The target is a putative gamma-glutamylcyclotransferase from the PVC group.

Target sequence: MSYMNLFAYGTLMWPEVLESVTGRRIAGTAAVLRGYRRLRVKGEHYPVVVPSSADCVEGVLYCGLTMQEFRLLDDFEGDQYDRIEADIGDDTAFVYVLSSDWKHIADSQRWNPEDLKPEQLAEFCSEYCGWDKIRD

Starting minibinder sequence: PSLSDEEFEKKLRELAEELAKTAKETLKYAKEKGMTDSEARILLRNIGMKMIDEEYEKVAELIGEAQIEKAKEWKHRAKEFFFVALALIMTASR

A model of the two together, with the target as the first chain:
Amino acid sequence: MSYMNLFAYGTLMWPEVLESVTGRRIAGTAAVLRGYRRLRVKGEHYPVVVPSSADCVEGVLYCGLTMQEFRLLDDFEGDQYDRIEADIGDDTAFVYVLSSDWKHIADSQRWNPEDLKPEQLAEFCSEYCGWDKIRD
Amino acid sequence: PSLSDEEFEKKLRELAEELAKTAKETLKYAKEKGMTDSEARILLRNIGMKMIDEEYEKVAELIGEAQIEKAKEWKHRAKEFFFVALALIMTASR
């Protein structure tokens, strides 16, 4: 079984989100992607990364994902992203970067982790009572 | 044929409500069947992705080609919301 690494810079930095996508808990470590900048998607809570030679992105490196887990991630990410291979320090990892066909959705403003607010997710669960009561 | 921004948002809200109802029923059955948390997450992921894909196809039938990119953005928003919400709920269940 071939294993590869994933560099995450948005919602997948939460190991629990990655676990929901792949079905397996994978521990991550802090890492940096060079040559890209992280931008907001217009009207959305999640980011993209686009090439920018003078910039870098702080994120999370997950090691030891399977080819099947990357197929699940491809389904999750969809057409708006291309999966590319990049150097992350001494390691190599896959990164989901904004497809050139979709560059128009990127905002000019940078995205940072504070842009995803837990209160909006908690409000969602409260308004849709099935979510907040599921474990009961 | 087209959908307004308000109609797209209403469809997202309705899909989110259906996803919550289905997730509640699915987790109840998973617990009754003695499934592990990992097995339950995979089942929910598969069901939720199917529901989102099916709703996207219905939306695609209601719009013209000029709105296809908007519908794909709508679909991705639904996926982001579903998986983040699922992560929060499954973590709280531990």
């Amino acid at each position: 079984m071939s294993y590869m690494n994933l560099f995450a810079y948005g919602t997948l930095m939460w190991p629990e989100v990655l676990e929901s996508v792949t079905g397996r808990r994978i521990a991550g470590t802090a890492a940096v992607l060079r040559g890209y900048r992280r931008l907001r998607v217009k009207g959305e809570h999640y980011p993209v990364v686009v090439p920018s030679s003078a910039d870098c992105v702080e994120g999370v490196l997950y090691c030891g994902l399977t080819m099947q887990e990357f197929r699940l991630l491809d389904d999750f990410e969809g057409d708006q992203y291309d999966r590319i291979e990049a150097d992350i320090g001494d390691d190599t990892a896959f990164v989901y970067v904004l497809s050139s066909d979709w560059k128009h959705i990127a905002d000019s403003q940078r995205w940072n982790p504070e842009d995803l607010k837990p209160e909006q997710l908690a409000e969602f669960c409260s308004e849709y009572c099935g979510w907040d009561k599921i474990r009961d | 044929p087209s959908l307004s921004d308000e109609e797209f948002e209403k469809k997202l809200r309705e899909l989110a409500e259906e996803l919550a109802k289905t997730a509640k029923e699915t987790l109840k059955y998973a617990k009754e069947k003695g499934m592990t948390d990992s097995e339950a997450r995979i089942l929910l992921r598969n069901i939720g992705m199917k529901m989102i894909d099916e709703e996207y196809e219905k939306v695609a039938e209601l719009i013209g080609e000029a709105q296809i990119e908007k519908a794909k953005e709508w679909k991705h928003r639904a996926k982001e919301f579903f998986f983040v919400a699922l992560a929060l709920i499954m973590t709280a269940s531990r």

All structures and binding effects described here are predicted, and nothing has been measured.

Problem: The starting design is the first reference. Binder Ala20, in helix 1, rests against target Trp131. How does A20S compare?

Solution: It ranks about level. Serine keeps the Trp131 contact, so its hydroxyl seems to add little. Only changes that rank higher are carried forward, and the reference stays.

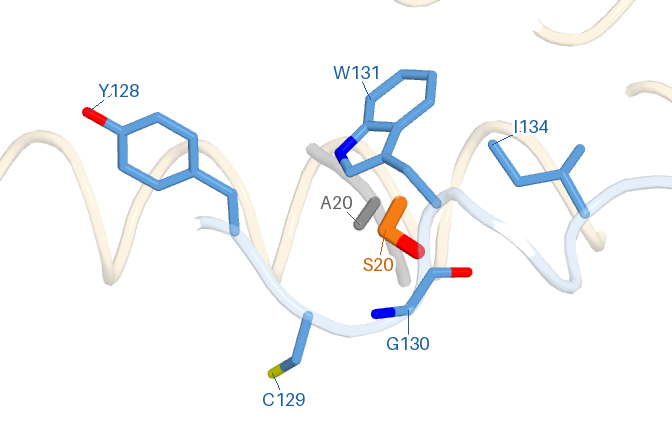
A20S is shown with the old side chain gray, the new one orange and target residues, including Trp131 and Ile134, blue. The close-ups each come from a single predicted structure, whose polar contacts are dashed; the text goes by what most predictions agree on, which may be fewer bonds.

Problem: Binder Lys24, also in helix 1, grazes target Ile134. What does K24I do?

Solution: The ranking hardly moves. Isoleucine sits more fully against Ile134, but this extra hydrophobic contact apparently counts for little.

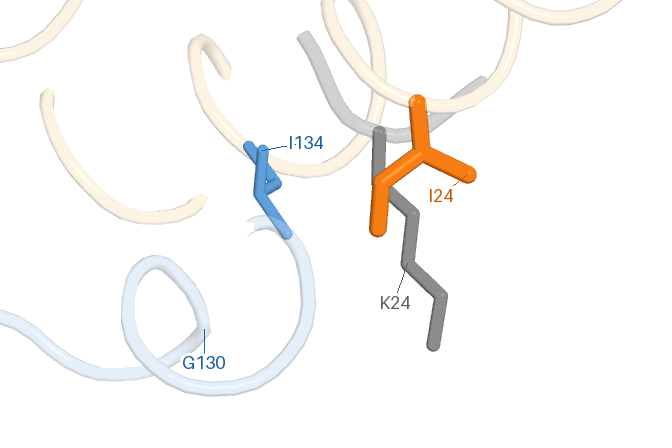
K24I is shown beside target Gly130 and Ile134.

Problem: Binder His76, in helix 3, lies against target Tyr46, Glu77, Gln80 and Tyr81 and hydrogen-bonds to the Glu77 backbone. How does H76V fare?

Solution: It scores below the reference. Valine retains only Tyr46, and binder Lys79 loses its hydrogen bond to the target's Phe76 backbone. A short, branched side chain probably leaves this site underfilled.

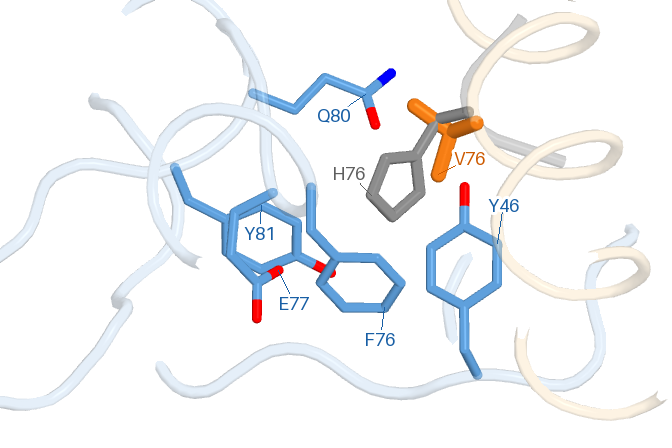
H76V appears among target Tyr46, Glu77, Gln80 and Tyr81.

Problem: H76L puts a leucine at that same site, where histidine bonds to target Glu77. Where does it rank?

Solution: It ranks lower than the reference. Leucine reaches target Tyr46, Gln80 and Tyr81 but neither touches Glu77 nor bonds to it. Hydrophobic bulk alone seems unable to replace those interactions.

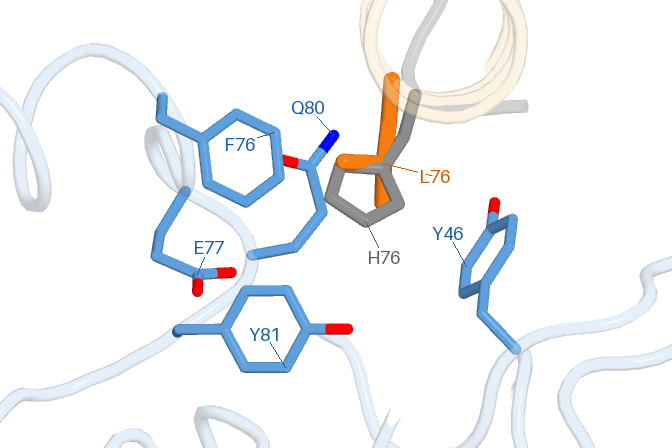
H76L appears among target Tyr46, Glu77, Gln80 and Tyr81.

Problem: Binder Val84, in helix 3, contacts target Thr11 and Leu121. What follows from V84Y?

Solution: The design drops below the reference. Tyrosine keeps both partners and adds target Leu116, so lost contacts are not the explanation. Its large ring and polar hydroxyl may be awkward to accommodate.

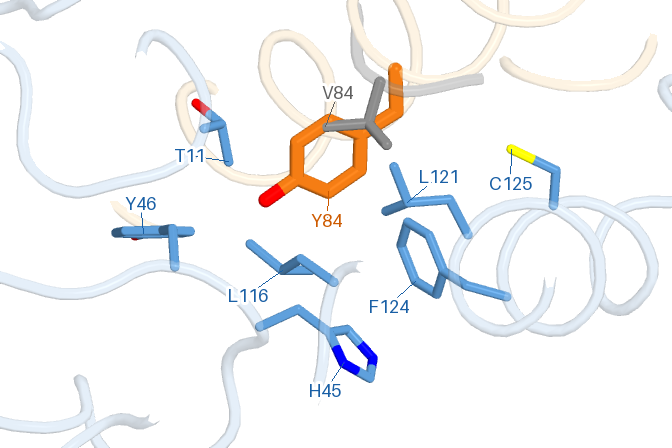
V84Y is shown with target Thr11, Leu116 and Leu121.

Problem: V84A shortens the same valine beside target Thr11 and Leu121. What is the effect?

Solution: This variant ranks lower. Alanine holds Leu121 but no longer reaches Thr11, suggesting that valine's methyl groups fill useful space in this reference.

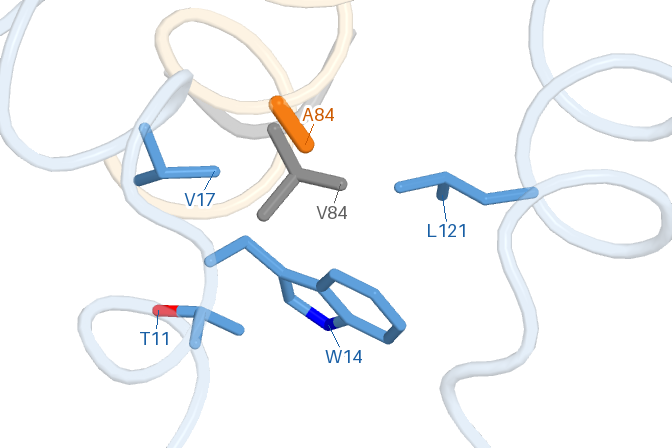
V84A is shown with target Thr11 and Leu121.

Problem: Binder Leu86, in helix 3, leans on target Ser20. How does L86Y compare?

Solution: It scores below the reference. Tyrosine only brushes target Ser20 and Trp131. Its rigid ring probably cannot settle where leucine does, so a larger residue gives a looser fit.

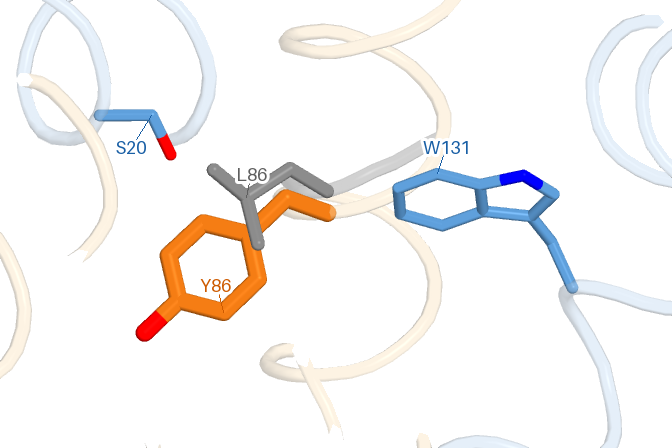
L86Y appears near target Ser20 and Trp131.

Problem: Binder Arg77, in helix 3, forms a salt bridge with target Glu44. What happens with R77K?

Solution: The two designs rank about equally. Lysine preserves both the contact and the salt bridge, so positive charge seems to matter more than the group that carries it.

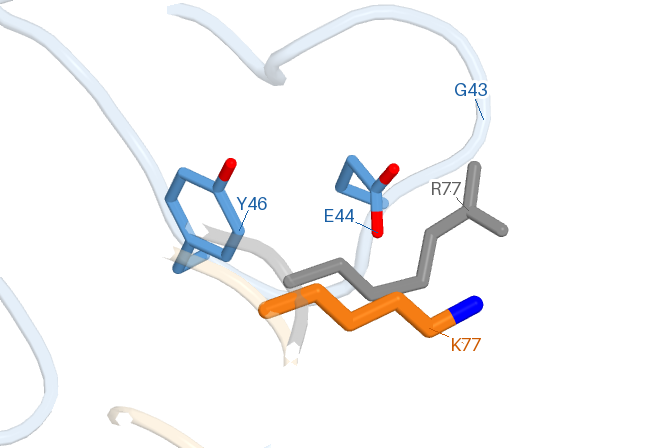
R77K is shown with target Gly43, Glu44 and Tyr46.

Problem: Binder Met49, in helix 2, lies against target Asp75. Where does M49H place the design?

Solution: It stays roughly level. Histidine still contacts Asp75. Elsewhere the binder gains a hydrogen bond through His76 and loses bonds through Arg41 and Lys79, shifts that may offset each other.

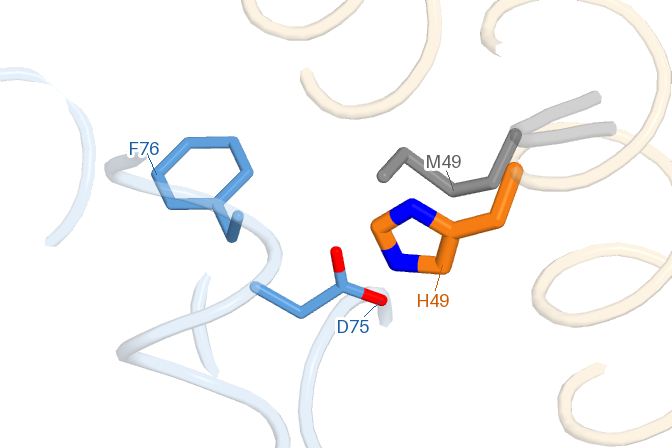
M49H appears beside target Asp75 and Phe76.

Problem: Binder Leu44, in helix 2, makes no lasting contact with the target. What does L44I do?

Solution: It ranks higher and becomes the reference. Ile44 has no lasting target contact either, so any effect is presumably indirect, perhaps through the way the binder's helices fit together. Binder His76 gains a hydrogen bond to the target's Phe76 backbone, and binder Phe81 reaches target Cys129. Target Trp131 now meets binder Leu88, giving up its contact with Phe82 and its hydrogen bond to the Ala16 backbone.

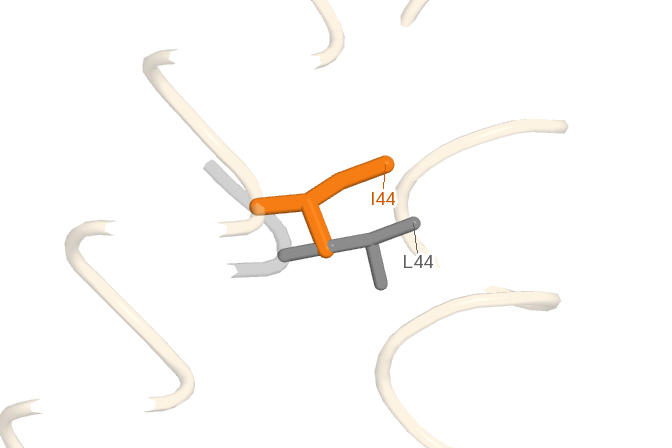
L44I is shown with no target residue close enough to draw.

Problem: In the new reference, binder Lys24 touches target Ile134 and hydrogen-bonds to the backbones of Lys133 and Ile134. How does the charge reversal K24E fare?

Solution: The round is about even. Glutamate trades those interactions for contact and a salt bridge with target Lys133, plausibly an exchange of similar worth.

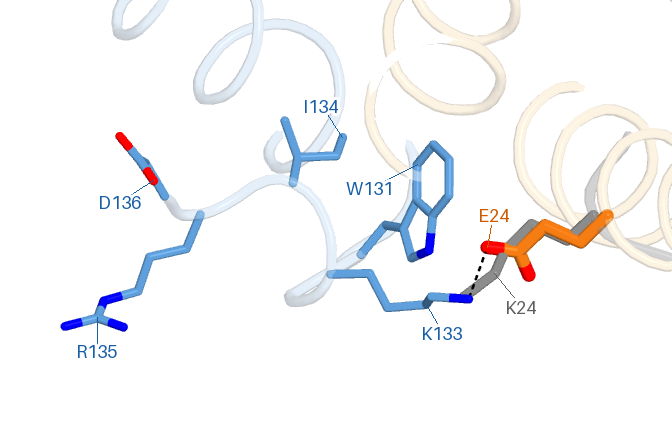
K24E appears near target Lys133 and Ile134.

Problem: Binder His76 now contacts target Tyr46 and Glu77 and hydrogen-bonds to the backbones of target Phe76 and Glu77. What follows from H76F?

Solution: The design scores far below the reference. Phenylalanine touches target Tyr46, Glu77, Gln80 and Tyr81, but its ring cannot make either hydrogen bond, and binder Met49 loses target Asp75. This reference probably relies heavily on histidine's polar anchoring.

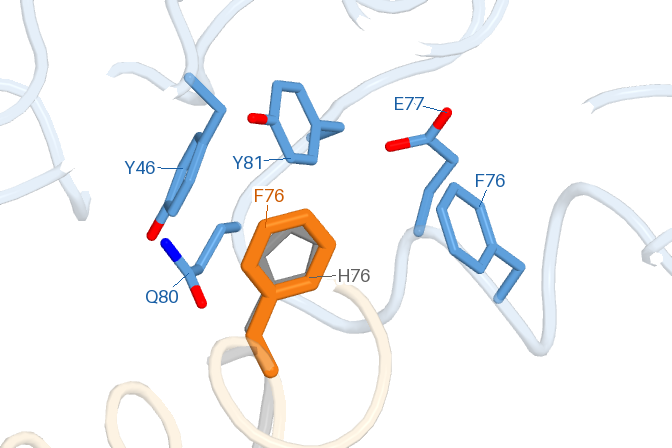
H76F is shown among target Tyr46, Phe76, Glu77, Gln80 and Tyr81.

Problem: Binder Ala20 currently rests on target Ile134. Where does A20V rank?

Solution: It scores above the reference and is carried forward with L44I. Valine contacts target Lys133 as well as Ile134, and binder Glu17 gains a salt bridge to Lys133. The added nonpolar bulk may fill space that alanine or serine would leave open. Meanwhile, binder His76 loses its bond to the target's Phe76 backbone.

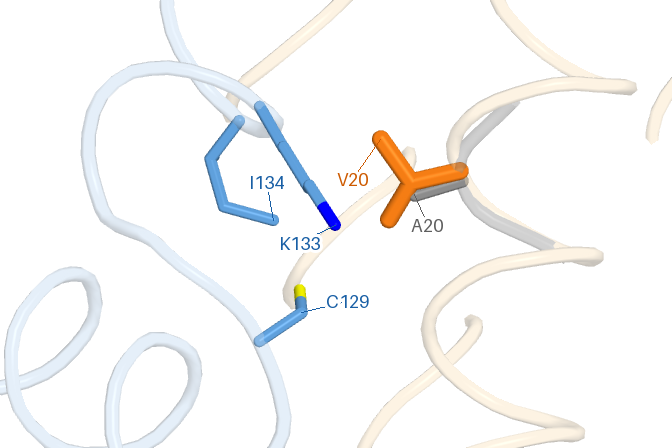
A20V appears with target Cys129, Lys133 and Ile134.

Problem: Binder Glu73, in helix 3, only skims target Gln80, Trp102 and Ile105. What is the effect of E73L?

Solution: The design ranks higher, and E73L joins L44I/A20V in the reference. Leucine settles against all three residues, and binder Arg13 gains a hydrogen bond to the target's Glu127 backbone. A surface of tryptophan and isoleucine likely suits a hydrocarbon side chain better than a carboxylate, which is costly to remove from water.

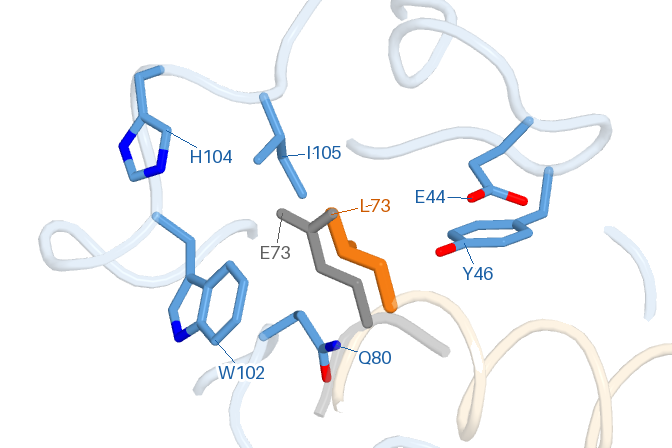
E73L is shown with target Gln80, Trp102 and Ile105.

Problem: In this reference, binder His76 touches target Tyr46 and Glu77 and bonds to the Glu77 backbone. How does H76F compare here?

Solution: It ranks about the same, and histidine stays. Phenylalanine lies against target Tyr46, Phe76, Glu77 and Tyr81. Ring packing may now compensate because histidine has less hydrogen bonding to lose, or because binder Leu73 supports the region. The same change can evidently have very different costs in different backgrounds.

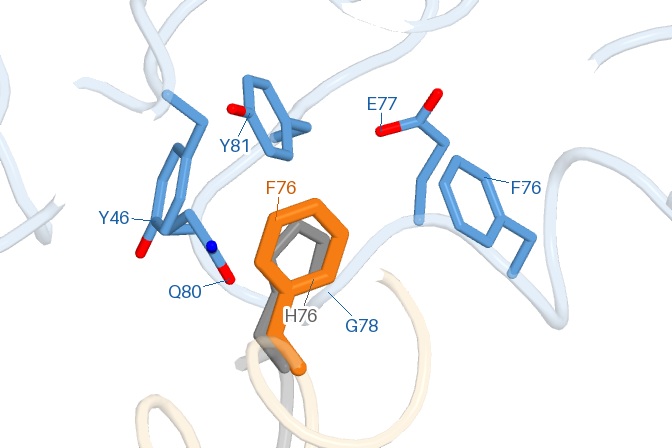
H76F appears among target Tyr46, Phe76, Glu77 and Tyr81.

Problem: Binder Thr91, near the end of helix 3, brushes target Glu16. What does T91A do?

Solution: The rank is essentially unchanged. Alanine has no persistent target contact, which suggests that threonine's light touch contributes little.

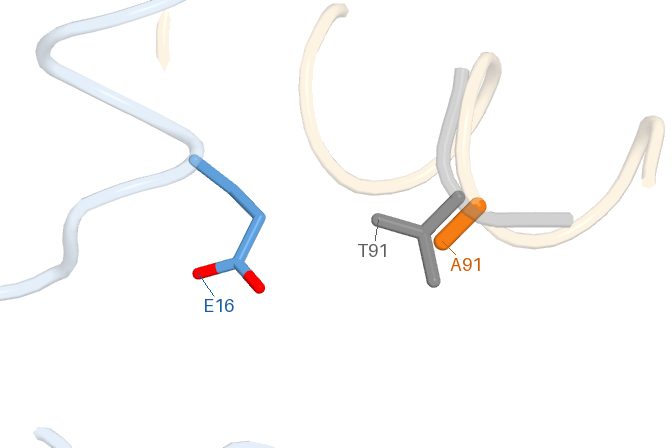
T91A is shown near target Glu16.

Problem: Binder Ala85, in helix 3, just reaches target Cys125. How does A85I fare?

Solution: It scores alongside the reference. Isoleucine presses against target Cys125 and Ile134, but neighbouring binder Val84 loses target Leu121. The gain and the loss may cancel.

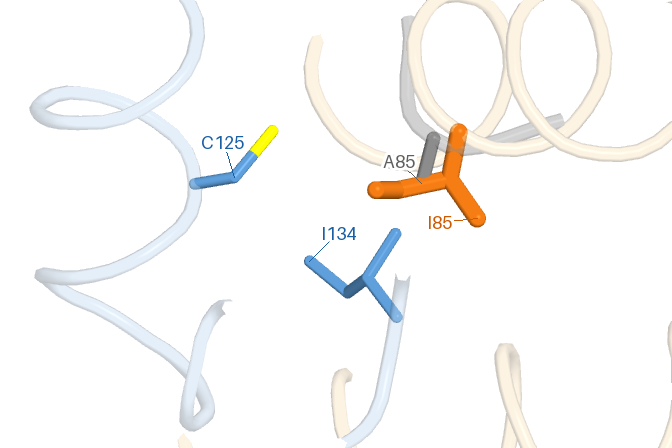
A85I appears with target Cys125 and Ile134.

Problem: Binder Val84 now sits against target Leu121 and Cys125. What follows from V84A in this setting?

Solution: The result is roughly a tie, so valine remains. Alanine contacts target Phe124 instead, while binder Leu88 picks up target Leu121 and binder Glu80 meets target Phe76 and Phe124. Helix 1 loses contacts with target Glu127 and Tyr128. Repacking around the alanine may absorb a change that is costly in the starting design.

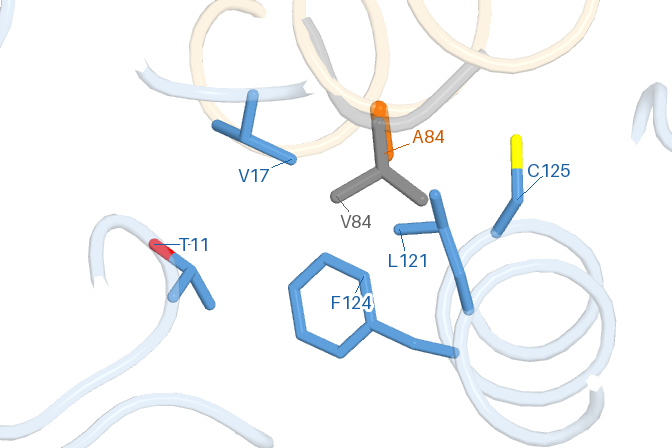
V84A is shown with target Leu121, Phe124 and Cys125.

The best design overall is A20V/L44I/E73L, which ranks far above the start and has a confidently predicted interface.

Final sequence: PSLSDEEFEKKLRELAEELVKTAKETLKYAKEKGMTDSEARILIRNIGMKMIDEEYEKVAELIGEAQIEKAKLWKHRAKEFFFVALALIMTASR

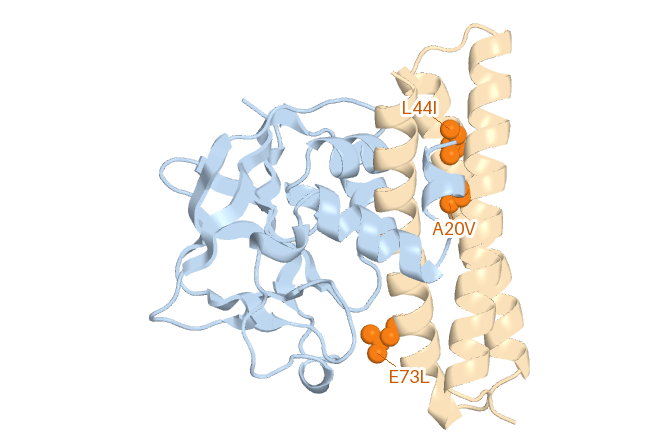
The whole final complex shows the target in pale blue, the binder in pale orange and the side chains that differ from the start as orange spheres.

The predictions favor a binder whose helix 3 carries the centre of the interface. Its polar side chains pair with the target: Lys72 with Asp79, His76 with the Glu77 backbone, and arginine or lysine at 77 with Glu44. Its nonpolar side chains supply the packing, with leucine at 73 against target Trp102 and Ile105, valine at 84 against Leu121, and leucine at 86 against Ser20. Binder Phe81 and Phe83 also make broad contact, and Arg41 in helix 2 forms a salt bridge with target Glu19, though no round varies these or Lys72.

On the other helices, the predictions favor valine at binder position 20, beside target Ile134, and isoleucine at 44, probably as internal support. Binder positions 24, 49, 85 and 91 tolerate the changes tried without gaining from them. The models disfavor valine or leucine at 76 and tyrosine at 84 or 86. Phenylalanine at 76 and alanine at 84 are neutral at best and costly in some backgrounds, so histidine and valine are the safer choices for predicted binding.